Q: An exposed leucine on a loop of the ubiquitin-like protein NEDD8 marks the site for this nanobody.

The target sequence is MLIKVKTLTGKEIELDIESGDKVERIKEKVEEKEGIPPAQQRLIFAGKQMNEDKTAADYKVVGGSVLHLVLALRGGC

The starting nanobody is QVQLVETGGGLVQAGGSLRLSCAASGNIFHIEPMGWYRQAPGKQRELVAAIDDRGYTKYADSVQGRFTISRDNAKNAVYLQMNSLTPEDTAVYFCNALYRTSDDPDDLGLYWGQGTQVTVSS

Modelled complex:
Amino acid sequence: MLIKVKTLTGKEIELDIESGDKVERIKEKVEEKEGIPPAQQRLIFAGKQMNEDKTAADYKVVGGSVLHLVLALRGGC
Amino acid sequence: QVQLVETGGGLVQAGGSLRLSCAASGNIFHIEPMGWYRQAPGKQRELVAAIDDRGYTKYADSVQGRFTISRDNAKNAVYLQMNSLTPEDTAVYFCNALYRTSDDPDDLGLYWGQGTQVTVSS
């Protein structure tokens, strides 16, 4: 299914994902396109910060969903 | 609902200073990073400065040394002191924040203000 990841600067990244994909995998796909390490990525959808160990389905992500990408000011903590 | 209100924009001559304020109101459990973004006509929005709840800051290279971000956690507010302004700083400035609405660290909202115009004349 096709989703969009939108940054705070308004850039949109289109990803093709499966509903069973872990959020960790989604962050890897963002890294492949943008070069941003997953540890620096915060993905936000529907008022939730997405946990890497959960899936797109766990957050009810569907085709056409827009995820918001925010970069961490401090890595890893 | 959380609301962000920007104030302090206006018209200033090159070399002048302005101080932007952004105050958050509503159902707020904890404020995480807050920041300022700007968008000039016909350009993509860019980060200007951000500050987290521990005081760690980040600045765009174009404003480093001229702009200072600060926050007042008691007032749920962030400030941007802008010195040595040039016409290239002319833009609409937007406040952005990530808020927790509960003690659950995953309950995180992303909010934008309406924007405040800053115009620097030569």

How do they meet?

A: That leucine is target L8, numbering each chain sequentially rather than by an antibody scheme. Binder Y37, N96, L110 and W112 surround it. CDR3 also runs past target I44, G47, K48 and Q49, while CDR1 meets target R42 and CDR2 faces target L73 and R74. These structures, like every gain, loss or neutral effect that follows, are computed rather than measured.

Q: How would you describe the impact of L108->T on binding?

A: Negligible, by prediction. Threonine gives up leucine's packing against target I44 and Q49, but keeps the backbone hydrogen bond to target G47 and adds one to K48, which may compensate. The starting sequence remains the working design.

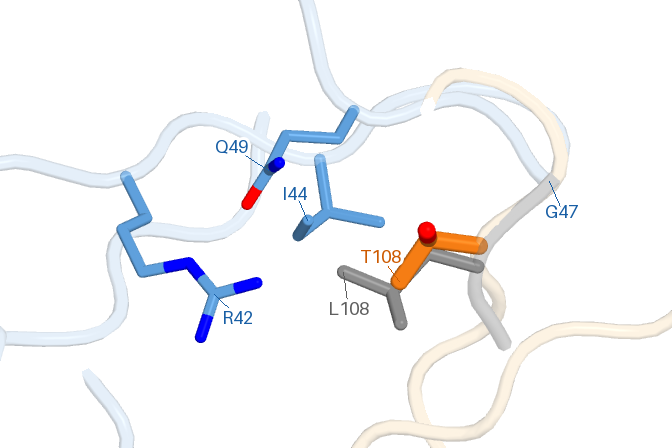
L108->T beside target R42, I44, G47 and Q49, with the old side chain gray, the new one orange and target residues blue. Each close-up shows one of several predicted models, with close polar atoms joined by dashes; a bond that most other predictions lack is treated as absent in the text.

Q: Weaker or stronger: the binder with R54->G?

A: Neither, as modelled, so R54 stays. Glycine removes a positive charge near target R74, which then forms a salt bridge with binder D52, yet the better charge match brings no clear benefit.

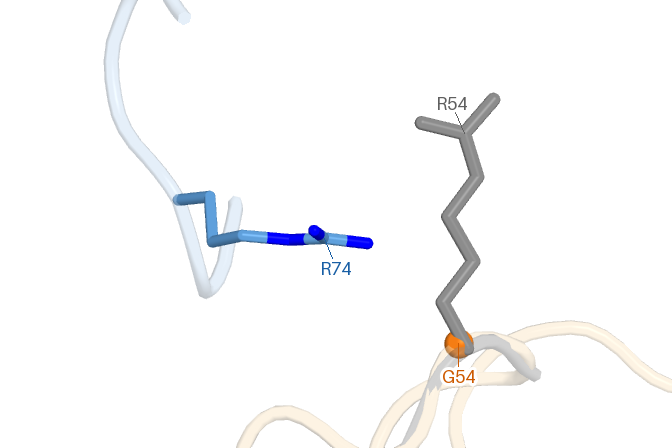
R54->G beside target R74.

Q: What happens to binding when the binder carries D106->G and L110->S?

A: Predicted binding deteriorates, and both are dropped. Binder D106 pairs its backbone with target Q49, and L110 rests against target L8 and H68. The mutant cannot be placed reliably, so a floppier loop and lost hydrophobic cover are only possible causes.

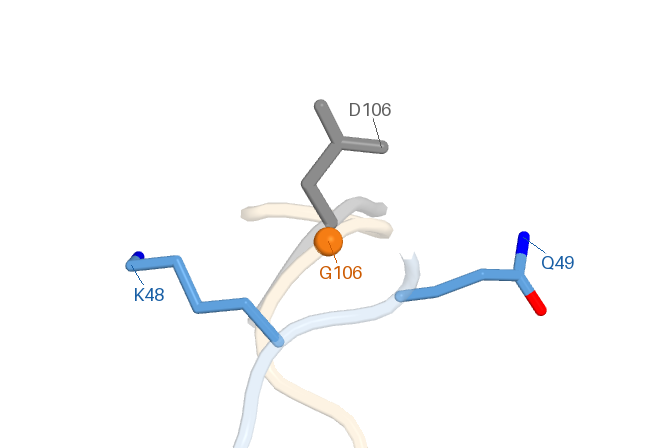
D106->G beside target K48 and Q49.

Q: Does R54->D with D107->H improve binding?

A: No, the prediction is roughly neutral, and neither is kept. Binder D54 and D52 gain salt bridges to target R74, while H107 merely leans on target K48 where aspartate forms a salt bridge. Some packing against target V70 and I44 also goes, so gains and losses may cancel.

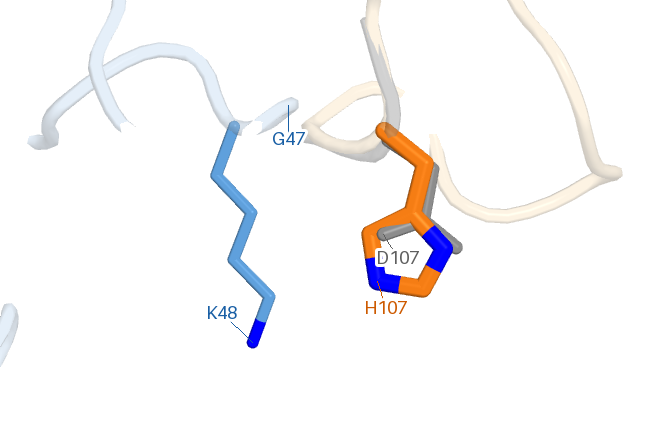
D107->H beside target G47 and K48.

Q: If the mutant with P33->I and D106->W were made, would it lose grip?

A: No, its grip is expected to tighten, and it becomes the working design. Proline only grazes target R42, whereas isoleucine settles against target L73. Tryptophan retains the backbone bond to target Q49 and lies against Q49 and N51. Either added surface could be responsible.

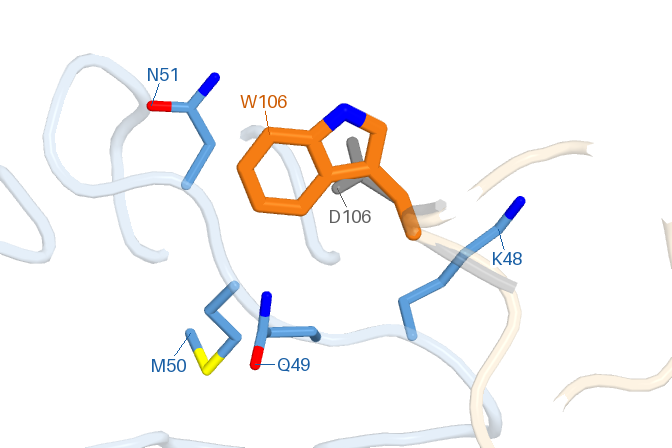
D106->W beside target K48, Q49, M50 and N51.

Q: What is the impact of W106->D with L108->Y?

A: Most likely negligible, the predictions say, so the working design stands. Tyrosine adds a hydrogen bond to target R42 and contact with target I44. Perhaps offsetting that, tryptophan's packing disappears and binder I33 leaves target L73.

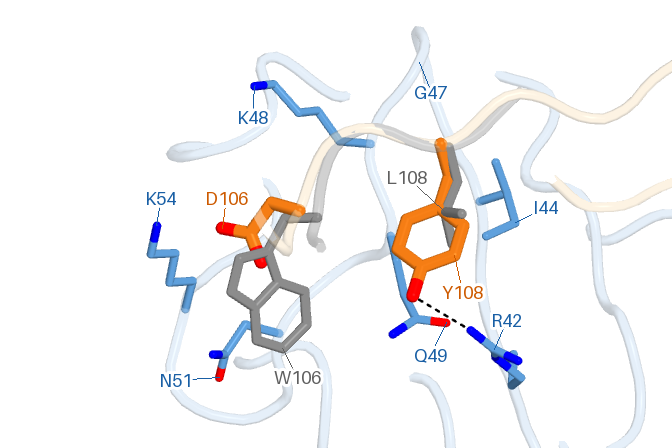
L108->Y and W106->D beside target R42, I44, G47, K48, Q49, N51 and K54.

Q: Weaker or stronger with K58->R, R100->Q and W106->D?

A: Stronger, as computed, and all three carry forward. Binder R58 lies against target L73, which lysine hardly reaches. D106 keeps its backbone bond and packing with target Q49 and adds another hydrogen bond to it. Neither residue at binder position 100 makes lasting contact. No single replacement can take the credit.

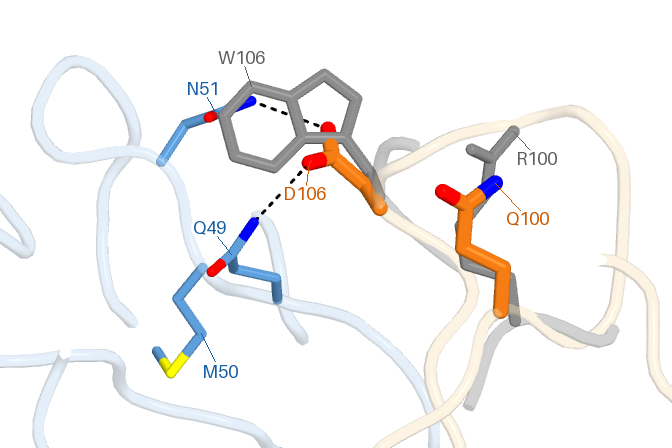
W106->D and R100->Q, with target Q49, M50 and N51.

Q: What happens with D104->L and D106->Y?

A: Modelled binding deteriorates sharply, so both aspartates stay. Binder D104 only brushes target K48, while D106 hydrogen-bonds to target Q49. Losing two negative charges near that lysine may matter, but the mutant has no dependable structure to check.

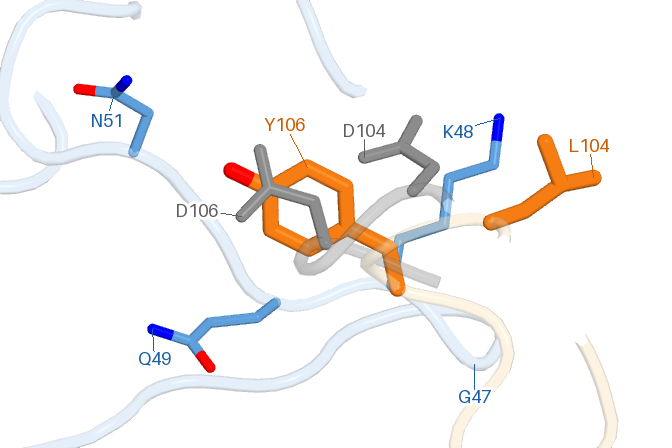
D106->Y and D104->L beside target G47, K48, Q49 and N51.

Q: Does D107->A with L108->Y improve binding?

A: No, it makes predicted binding worse and is set aside. Alanine forfeits the salt bridge and packing with target K48, and binder D106 loses a hydrogen bond to target Q49. Tyrosine's new bond to target R42 apparently cannot compensate.

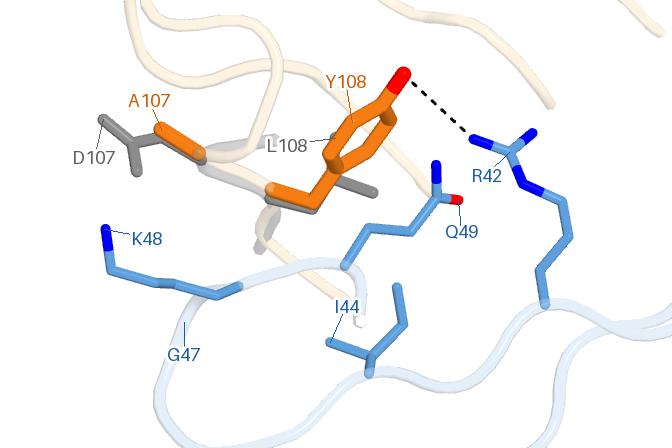
L108->Y and D107->A beside target R42, I44, G47, K48 and Q49.

Q: Would the L110->R mutant lose grip?

A: Yes, its computed grip loosens greatly, so leucine stays. Binder L110 sits against target L8, and a charged side chain probably suits that greasy spot poorly, although the mutant's placement is uncertain.

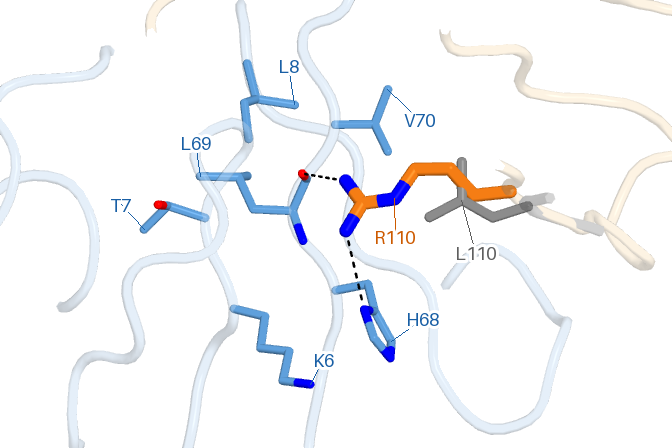
L110->R beside target K6, T7, L8, H68, L69 and V70.

Q: How would you describe the impact of E32->Q?

A: Positive, by prediction, and Q32 joins the working design. A salt bridge to target R42 becomes a hydrogen bond. That alone doesn't explain the gain, though a neutral amide may cost less to withdraw from water.

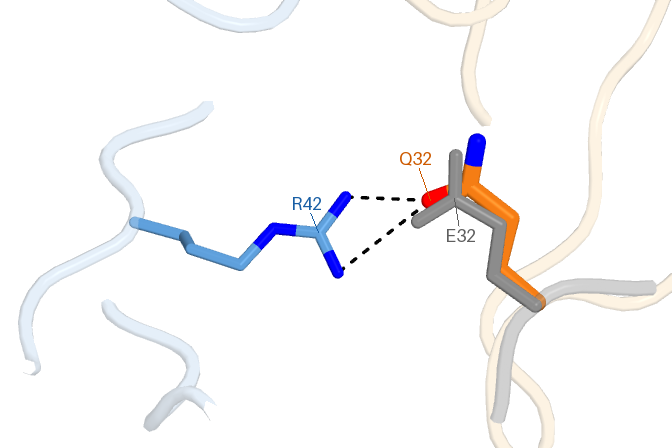
E32->Q beside target R42.

Q: Weaker or stronger with Y56->W and D106->S?

A: Neither, as modelled, and the pair is not adopted. Tryptophan rests on target R74 as tyrosine does. Serine keeps only the backbone bond to target Q49, and binder L108 slips off that residue, while binder R54 no longer crowds the like charge of target R74.

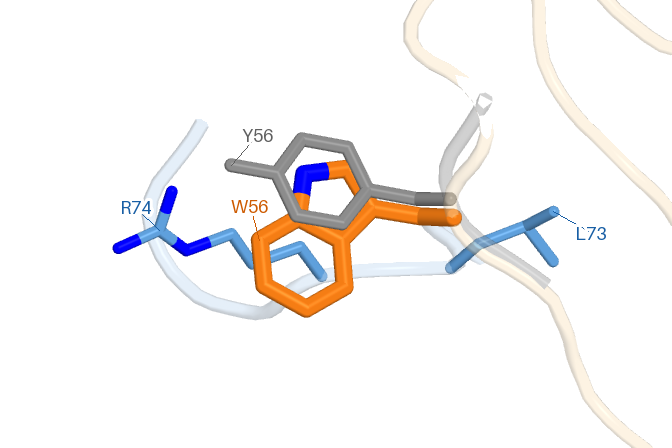
Y56->W beside target L73 and R74.

Q: What happens when the binder carries I51->M?

A: Binding is expected to stay level, so I51 remains. Both side chains only skim target L73, which probably leaves little to gain or lose.

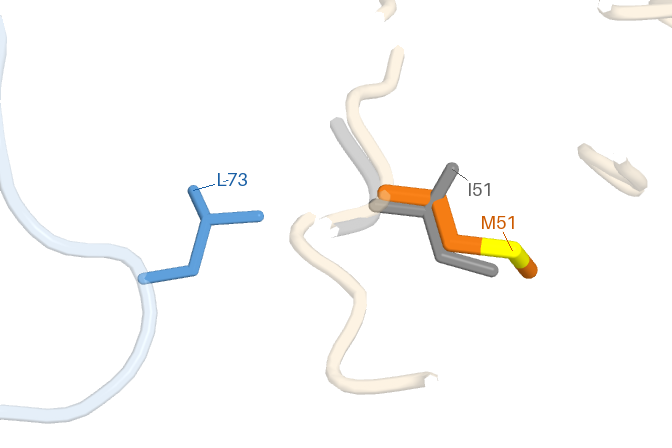
I51->M beside target L73.

Q: Does I33->L improve binding?

A: No, it is computed as roughly neutral, and I33 stays. Both isomers nestle against target L73, suggesting that the exact branching matters little.

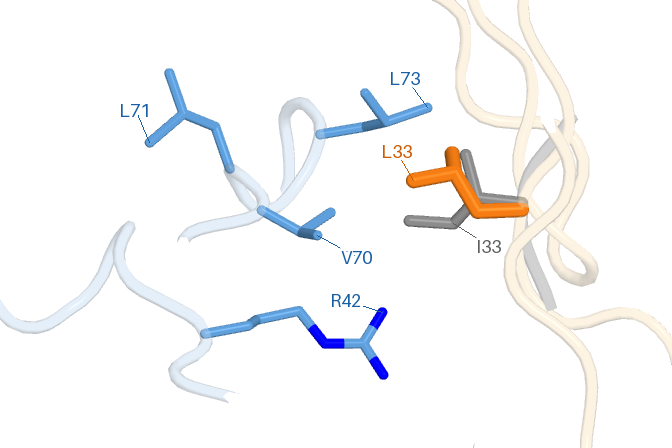
I33->L beside target R42, V70, L71 and L73.

Q: Would a mutant with D104->R and D106->G lose grip?

A: Yes, its predicted grip loosens greatly, and it is discarded. No trustworthy arrangement emerges. Arginine might repel target K48, which binder D104 brushes, and glycine might unsettle the backbone pairing with target Q49, but their effects cannot be separated.

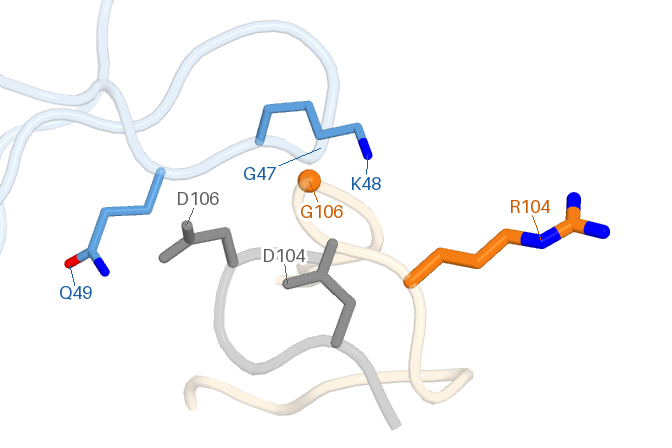
D106->G and D104->R laid onto the earlier design's pose, beside target G47, K48 and Q49.

Q: What is the impact of R54->S with L108->Y?

A: Strongly negative, as modelled, so neither is kept. Serine makes no stable contact, and tyrosine loses leucine's contact with target I44. Binder R58 loses a hydrogen bond to the target A72 backbone, and binder D106 loses packing and a hydrogen bond with target Q49. These losses seem to outweigh the charge relief at target R74 and new packing by binder L98 and L110 on target V70.

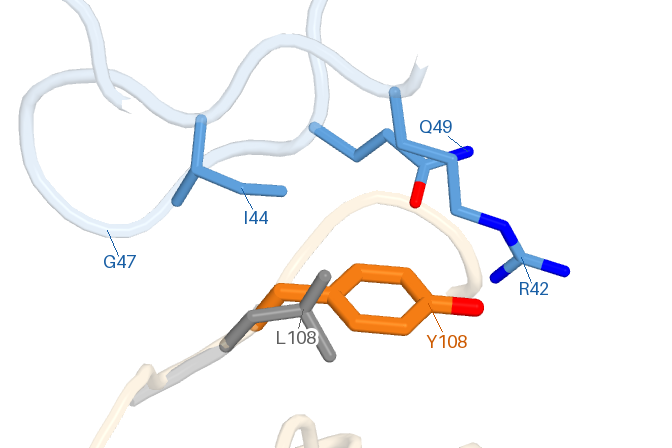
L108->Y beside target R42, I44, G47 and Q49.

Q: Weaker or stronger with Q32->E and R58->K?

A: Weaker, by prediction, so the working design holds. Glutamate restores the salt bridge to target R42, lysine gives up arginine's hold on target A72 and L73, and binder L98 leaves target I44. Since glutamine alone outperforms glutamate, the loss need not come from position 58.

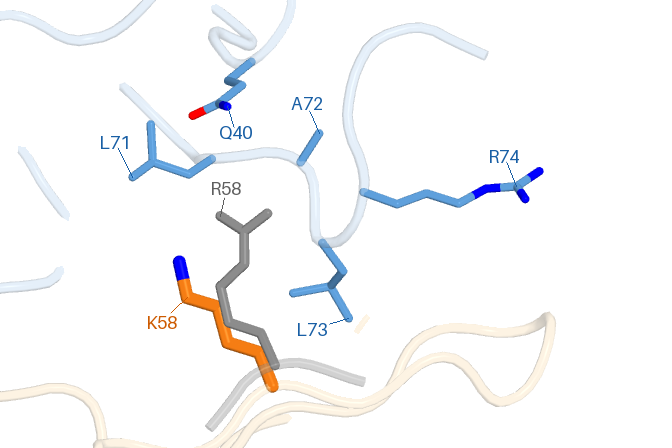
R58->K beside target Q40, L71, A72, L73 and R74.

Q: Which design comes out best overall?

A: The one carrying E32->Q, P33->I, K58->R and R100->Q. Its predicted binding is far better than the starting nanobody's, with moderate confidence in the interface.

Its sequence is QVQLVETGGGLVQAGGSLRLSCAASGNIFHIQIMGWYRQAPGKQRELVAAIDDRGYTRYADSVQGRFTISRDNAKNAVYLQMNSLTPEDTAVYFCNALYQTSDDPDDLGLYWGQGTQVTVSS

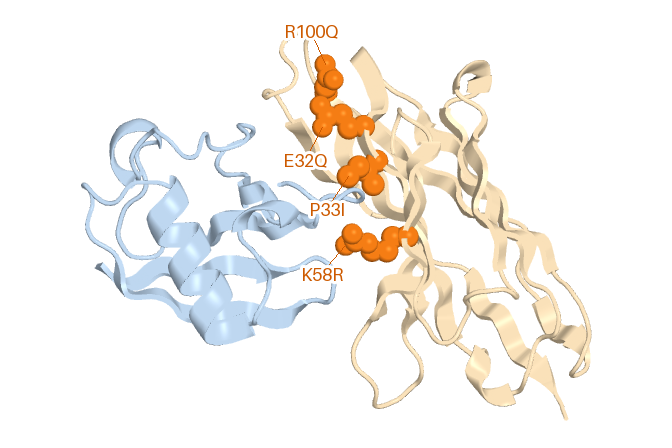
The whole final complex, with the target pale blue, the binder pale orange and side chains that differ from the start as orange spheres.

Q: What does this target want from a binder?

A: The predictions favor hydrophobic cover for target L8 from binder Y37, L110 and W112, and for target I44 from binder L98 and L108. At target R42 they prefer glutamine to glutamate in binder position 32, the only gain isolated to one replacement. Around target L73 they favor binder isoleucine or leucine at 33 and arginine at 58, though those gains come in combinations. The best design also pairs its CDR3 backbone with target G47 and Q49 and sets binder D107 against target K48.

They argue against arginine at binder position 110 and, less directly, serine there. Replacing binder D104 and D106 together fares very poorly, although 106 accepts tryptophan or serine in other combinations. No mutant with binder Y108 comes out ahead, and removing the like charge near target R74 brings no predicted gain by itself.